# Nanobody substitutions against an ArsC family regulator

The target is a bacterial ArsC family transcriptional regulator.

Target sequence: MLFICYPKCTTCQKARKWLEEHKMQYTERNIATNNPTYEELKTWHEKSGLPLKRFFNTSGMIYREMQLKDKLPSMSEEEQLKLLATDGMLVKRPILITEDKVLVGFKEADWDTLERSLQG

Starting nanobody, numbered sequentially along the chain: EVQLVESGGGLVQPGGSLRLSCAASGFTIEDNFMSWVRQAPGKGLEWIGTIFSGGLILYNPSLKSLVTISRDNSKNTLYLQMNSLRAEDTATYYCAALVRYESDGGYSYKLYWGQGTTVTVSS

Folding the sequences together gives this model.
Amino acid sequence: MLFICYPKCTTCQKARKWLEEHKMQYTERNIATNNPTYEELKTWHEKSGLPLKRFFNTSGMIYREMQLKDKLPSMSEEEQLKLLATDGMLVKRPILITEDKVLVGFKEADWDTLERSLQG
Amino acid sequence: EVQLVESGGGLVQPGGSLRLSCAASGFTIEDNFMSWVRQAPGKGLEWIGTIFSGGLILYNPSLKSLVTISRDNSKNTLYLQMNSLRAEDTATYYCAALVRYESDGGYSYKLYWGQGTTVTVSS
Repeated sequence: MLFICYPKCTTCQKARKWLEEHKMQYTERNIATNNPTYEELKTWHEKSGLPLKRFFNTSGMIYREMQLKDKLPSMSEEEQLKLLATDGMLVKRPILITEDKVLVGFKEADWDTLERSLQG
Repeated sequence: EVQLVESGGGLVQPGGSLRLSCAASGFTIEDNFMSWVRQAPGKGLEWIGTIFSGGLILYNPSLKSLVTISRDNSKNTLYLQMNSLRAEDTATYYCAALVRYESDGGYSYKLYWGQGTTVTVSS
């Protein structure tokens, strides 16, 4: 599975600890220096079943300084995907990508549910 | 040193057109987020539009029919074309940039403003 994270992010550190404690096999990718592409984000969004807004790092400096809360409602999904692909610091982290599922953000209950589905 | 220098302001008659320029130095405009913002006398700041890294442009919906943002990456210059100008468009027009810097294992950002150029729409 692919683990997309920002190494300095506390939430990403908690997610990494969960993966190690549960002995998961994963590849780690730095979201800032190796940011998601447009095609990856489009695929991950479709696979996740989540609203595209969940992919934005709403606590990040770009989101706040560019006032994206007020601008996103007027943007198409295509425009939002193109925007997310411009800078990895704009993208919500961590992201966990498996063959069948994409999890955005770290919620232990959701990650526990994923583990059960993989072990079945 | 990052600098943004606006130009092209002046006096214009109602119904006229004007193109403002923002010459950038110290960073590459193509790789960064840039905005036009205006301030009418005695009023707060009003966002006009933003061009994002990669060329996507968003406009203030109330101004979208009156303005066009463009850039010339070879000249490192941002433009604001304004048409059908009215007295209420009288303002100081600023460009702003959110400039990305490499930091230890990630990025940091700093917001820069130009000095502004004044547009007066009057008979």

However plausible they seem, the structures and binding effects described here are computed predictions, not measurements.

## Leu58Tyr and Leu98Tyr

The first candidate replaces two binder leucines with tyrosine. Leu58 in CDR2 rests on target Met75, while Leu98 in CDR3 lies against target Ile62, Glu65 and Met66.

Predicted affinity is lower, and the starting design remains the incumbent. No reliable pose emerges. The rings may be too bulky, but neither substitution can be blamed individually.

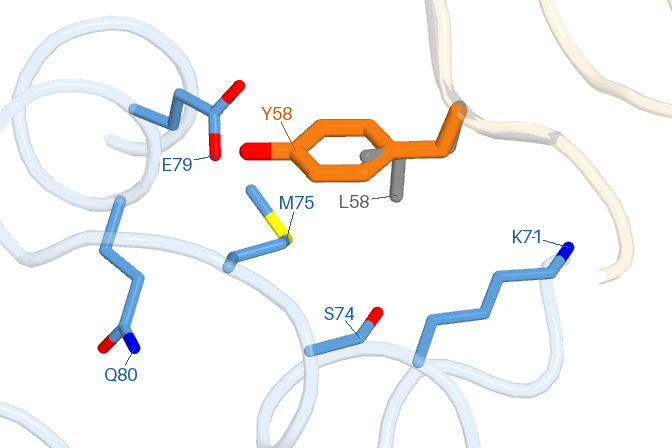
Leu58Tyr overlaid on the incumbent's pose, with the old side chain gray, the new one orange and target residues, including Lys71, Met75 and Glu79, blue. Each close-up shows one of several predicted models, with close polar atoms joined by dashes; only those that persist from model to model count as bonds in the text.

## Phe52Tyr, Ile57Val and Arg100Lys

In the binder's CDR2, Phe52 touches target Leu83, and Ile57 has no steady partner. Arg100 in CDR3 forms a salt bridge with target Asp87.

These three conservative substitutions give lower predicted affinity and are dropped. The complex cannot be modelled confidently, leaving the cause unresolved.

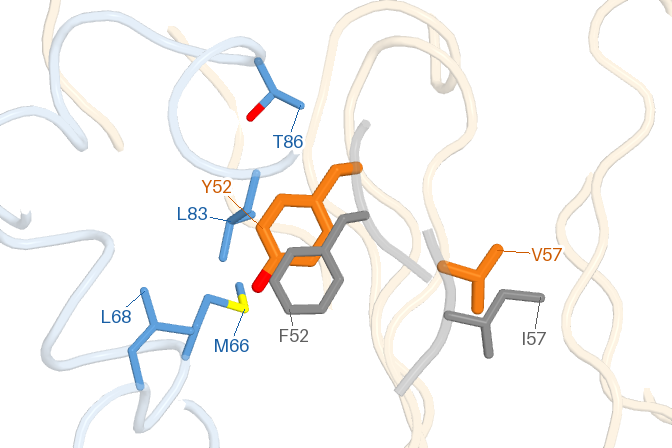
Phe52Tyr and Ile57Val with target Met66, Leu68, Leu83 and Thr86.

## Phe33Leu and Leu58Ile

This candidate shrinks Phe33 in CDR1, which covers target Ile62 and Met66, and shifts the branch point of binder Leu58 beside target Met75.

Predicted affinity is higher, making this the incumbent. Binder Leu33 retains only Met66, Ile58 keeps Met75, and Leu56 gains target Lys82. CDR2 may sit more snugly, although the two substitutions' contributions cannot be separated.

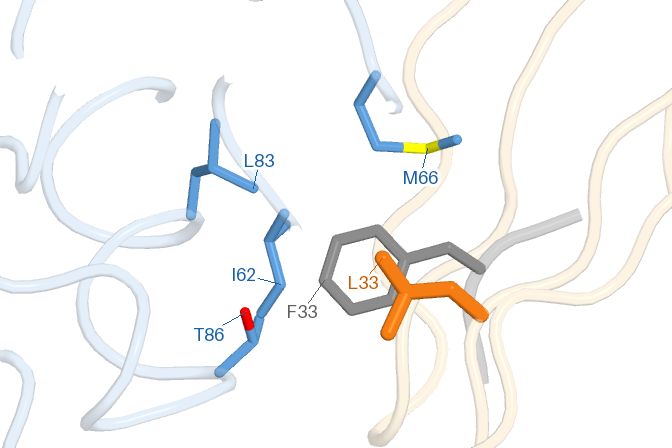
Phe33Leu with target Ile62, Met66, Leu83 and Thr86.

## Ser53Met, Leu56Asp and Asp104Asn

In the incumbent's CDR2, Ser53 hydrogen-bonds to the backbone of target Thr86, and Leu56 leans on target Lys82 and Leu83. Asp104 in CDR3 pairs with target Lys8.

With all three replaced, predicted affinity is much lower, and the incumbent stays. There is no dependable pose, but losing a hydroxyl, a hydrophobic contact and a charge could each be costly.

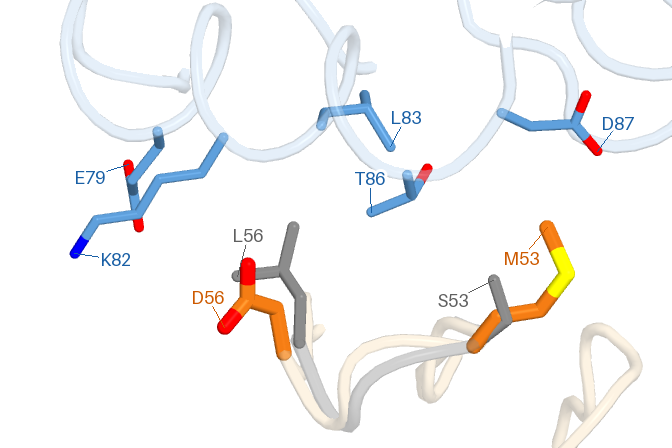
Leu56Asp and Ser53Met overlaid on the incumbent's pose, with target Lys82, Leu83 and Thr86.

## Leu56Trp and Asp104Gln

Here binder Leu56, against target Lys82 and Leu83, becomes a large aromatic, while binder Asp104 gives up the charge that pairs with target Lys8.

The candidate is rejected with far lower predicted affinity and an uncertain binding geometry. Tryptophan may overfill the leucine's space, or the lost salt bridge may matter, or both.

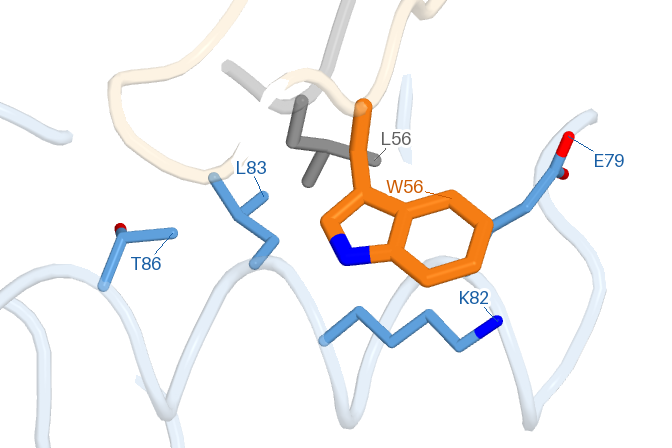
Leu56Trp with target Glu79, Lys82, Leu83 and Thr86.

## Phe52Ile and Leu56Tyr

Both of these CDR2 residues touch target Leu83, with Phe52 also reaching target Thr86 and Leu56 target Lys82. The substitutions effectively move an aromatic ring from one position to the other.

Predicted affinity is much lower, so neither is kept. No trustworthy pose is available, but the result suggests that shape matters here as well as hydrophobicity.

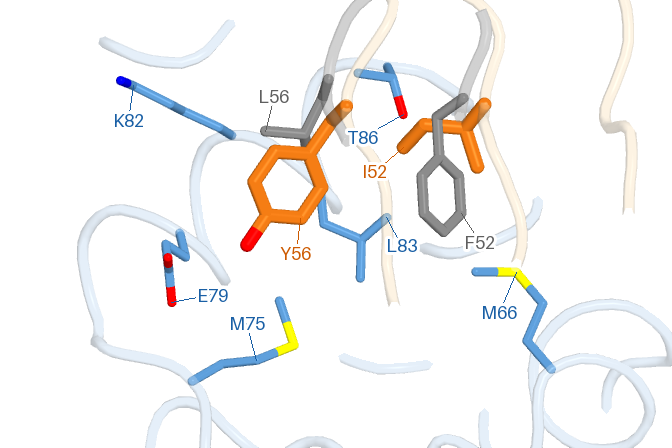
Leu56Tyr and Phe52Ile with target Met66, Lys82, Leu83 and Thr86.

## Leu56Asn and Ile58Asp

Polar side chains replace two aliphatic ones in CDR2: Leu56, on target Lys82 and Leu83, and Ile58, on target Met75.

The incumbent holds, as predicted affinity is far lower. The candidate cannot be placed reliably. A likely penalty is stripping water from an amide and a carboxylate to set them against nonpolar side chains.

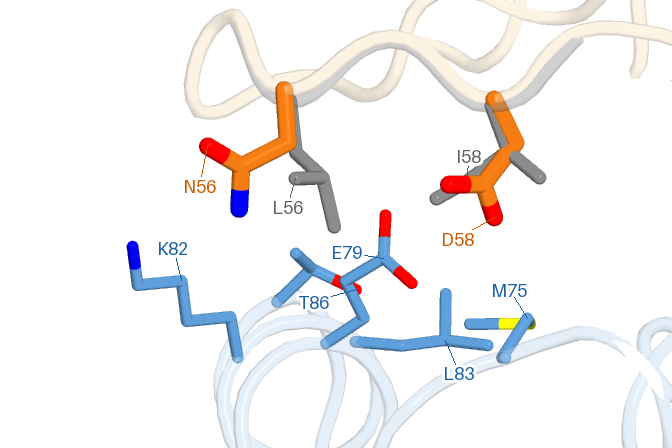
Leu56Asn and Ile58Asp overlaid on the incumbent's pose, with target Met75, Glu79, Lys82 and Leu83.

## Ser103Asp

Ser103 in CDR3 makes no lasting target contact. Aspartate adds a negative charge next to binder Asp104.

Predicted affinity is lower, and serine stays. Asp103 does form a salt bridge with target Lys8, and binder Trp47 and Leu98 gain target Met66 and Met61, respectively. However, binder Leu33 leaves Met66, Tyr109 leaves Met61, and Ser53 loses its hydrogen bond to target Thr86. The new ion pair apparently fails to repay this rearrangement.

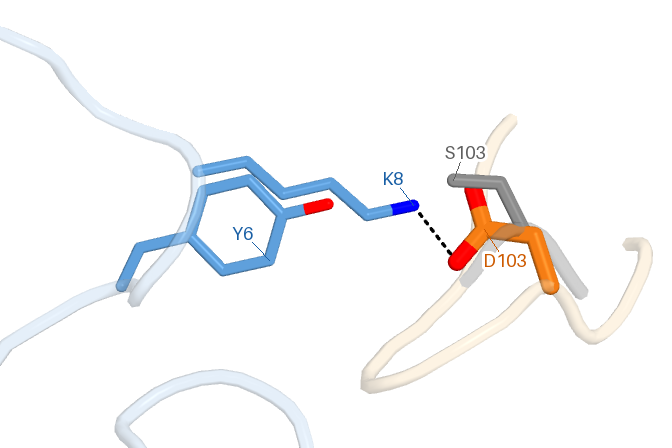
Ser103Asp with target Tyr6 and Lys8.

## Phe52Pro

Proline replaces the CDR2 phenylalanine that lies across target Leu83 and Thr86.

This substitution alone makes predicted affinity much lower and is discarded. No convincing complex results. Proline removes both the aromatic surface and a backbone NH, so it probably sacrifices packing and may distort the loop.

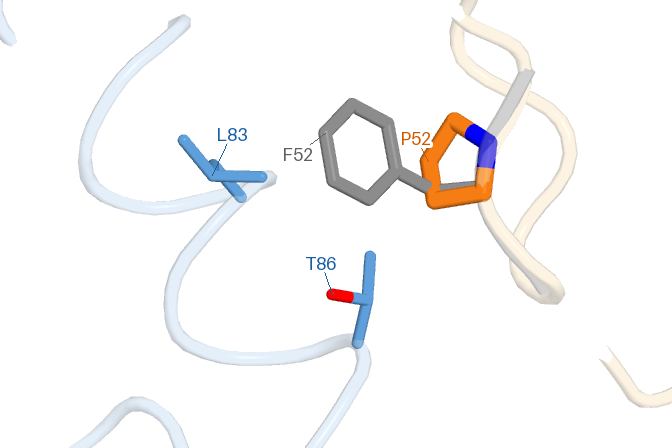
Phe52Pro overlaid on the incumbent's pose, with target Leu83 and Thr86.

## Arg100Lys

Arg100 in CDR3, the salt-bridge partner of target Asp87, becomes a shorter residue of the same charge.

Lower predicted affinity keeps arginine in place. Lys100 only grazes Asp87, while binder Tyr107 now touches that aspartate and hydrogen-bonds to it. In this setting, arginine's reach and broad guanidinium group seem to hold the bridge better.

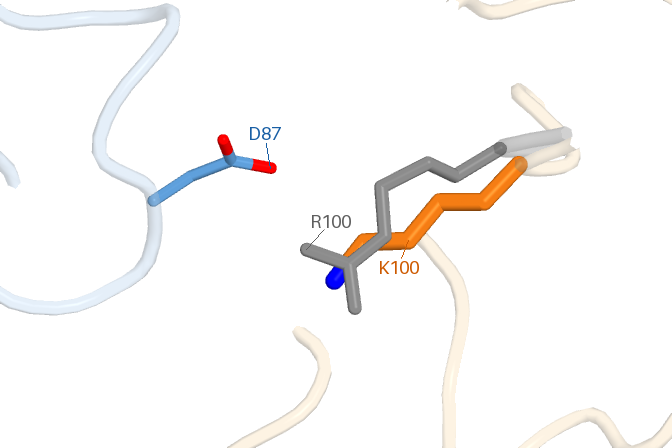
Arg100Lys with target Asp87.

## Phe52Tyr, Gly54Lys and Gly106Tyr

Binder Phe52, on target Leu83 and Thr86, gains a hydroxyl. Two glycines gain side chains: Gly54 in CDR2, which lacks a steady contact, and Gly106 in CDR3, which brushes target Tyr6 and Ala32.

Predicted affinity is higher, and all three enter the incumbent. Tyr52 preserves the ring's contacts. Lys54 hydrogen-bonds to the backbone of target Ala85 and rests on Thr86, while Tyr106 meets target Lys8. Binder Leu98 gains target Met66 and Gly105 makes a backbone hydrogen bond to target Tyr6, although binder Tyr109 loses its bond to target Asp87 and its contact with Met89. The former glycines plausibly extend the interface, but no substitution is isolated.

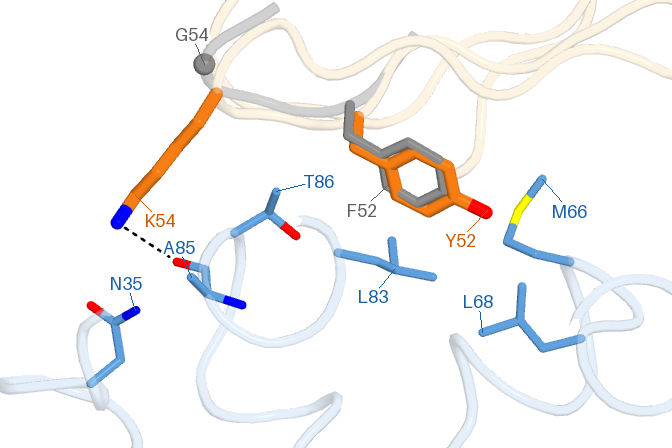
Phe52Tyr and Gly54Lys with target Leu83, Ala85 and Thr86.

## Ser53Thr

Threonine adds a methyl group to Ser53 in CDR2, which hydrogen-bonds to the backbone of target Thr86.

The candidate has higher predicted affinity and becomes the incumbent. Thr53 makes the same bond, so the contacts do not explain the gain. Its branching may steady the loop.

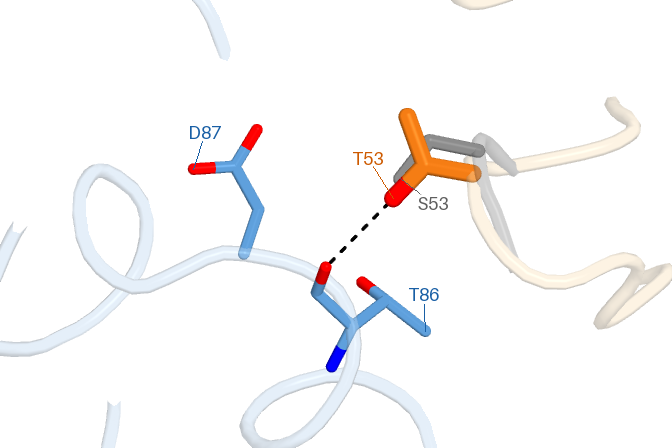
Ser53Thr with target Thr86 and Asp87.

## Thr50Met and Ile58Met

Two CDR2 residues become methionine: Thr50, in marginal contact with target Met66, and Ile58, against target Met75.

Predicted affinity is far lower, leaving the incumbent unchanged. Yet Met50 engages Met66, Met58 keeps Met75, and both reach target Lys71. Added contact does not account for the loss; crowding or the cost of ordering two flexible chains might.

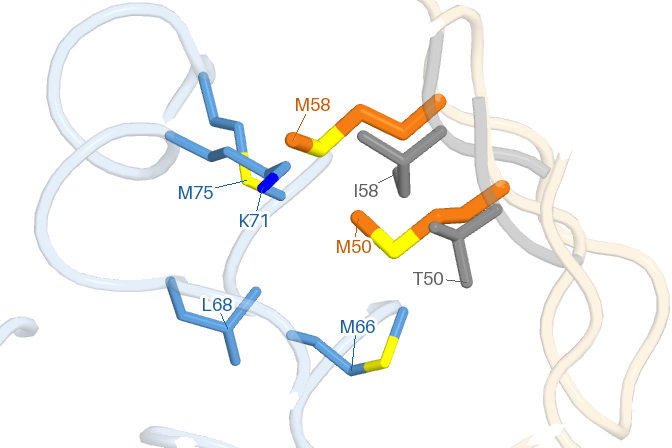
Ile58Met and Thr50Met with target Met66, Lys71 and Met75.

## Arg100Lys with Thr53 in place

Lysine again replaces binder Arg100, which still pairs with target Asp87 in an incumbent since altered at positions 52, 53, 54 and 106.

Predicted affinity is essentially unchanged, and arginine is retained. This time Lys100 keeps the salt bridge, while binder Thr50, Ile58 and Tyr107 gain target Met66, Glu79 and Tyr6, respectively. Lysine appears adequate when its surroundings let the ion pair form.

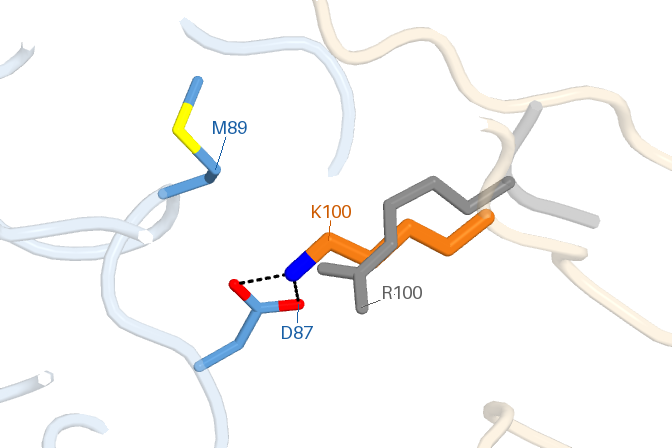
Arg100Lys with target Asp87 and Met89.

## Leu33Phe and Tyr106Glu

Leu33 in CDR1, touching target Met66, returns to phenylalanine. Tyr106 in CDR3, lying against target Lys8, becomes glutamate.

Predicted affinity is higher, and both are kept. Phe33 spans target Ile62, Met66 and Thr86, whereas Glu106 merely skims target Tyr6 and Lys8. Binder Thr50 and Ile58 gain target Met66 and Glu79, respectively, and Tyr109 recovers its hydrogen bond to target Asp87; binder Tyr52 and Leu56 lose Thr86. Broader aromatic packing may help, as may attraction between Glu106 and Lys8, but the credit cannot be divided.

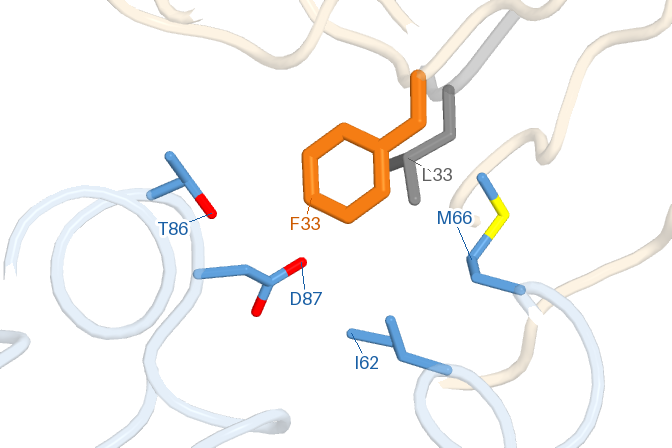
Leu33Phe with target Ile62, Met66, Thr86 and Asp87.

## What the target asks of a binder

This last candidate is the best overall, with far higher predicted affinity than the start. It carries Phe52Tyr, Ser53Thr, Gly54Lys, Leu58Ile and Gly106Glu, and its interface is modelled with confidence.

Final sequence: EVQLVESGGGLVQPGGSLRLSCAASGFTIEDNFMSWVRQAPGKGLEWIGTIYTKGLIIYNPSLKSLVTISRDNSKNTLYLQMNSLRAEDTATYYCAALVRYESDGEYSYKLYWGQGTTVTVSS

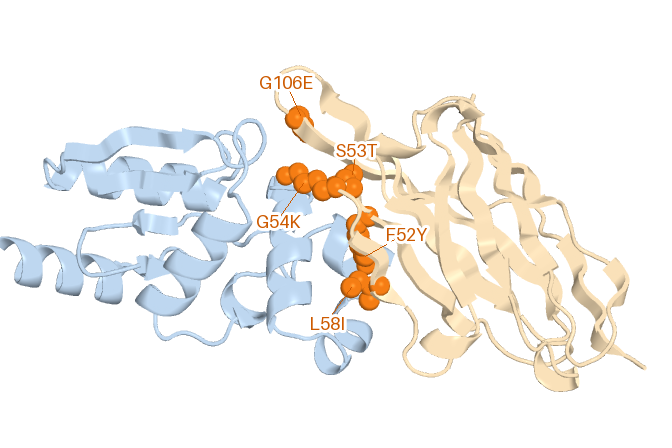
The whole final complex, with the target pale blue, the binder pale orange and side chains that differ from the start as orange spheres.

The predictions favor a fitted hydrophobic cover for the target's helical residues Ile62, Met66, Met75 and Leu83. The binder supplies aromatic rings at 33 and 52, leucines at 56 and 98, isoleucine at 58 and a compact threonine at 50. Framework Trp47 rests on target Lys71, and CDR3's Tyr107 and Tyr109 on target Met89, though these three binder positions are untested.

Around that cover, the favored polar anchors are binder Thr53 and Lys54, bonding to the target backbone at Thr86 and Ala85, and a positive residue at 100 for target Asp87. Arginine holds that bridge more consistently than lysine.

The predictions argue directly against proline at binder position 52 and aspartate at 103. On the weaker evidence of combined substitutions, they also disfavor polar or aromatic replacements at 56 and 58, isoleucine at 52, tyrosine at 98, paired methionines at 50 and 58, and neutralizing Asp104.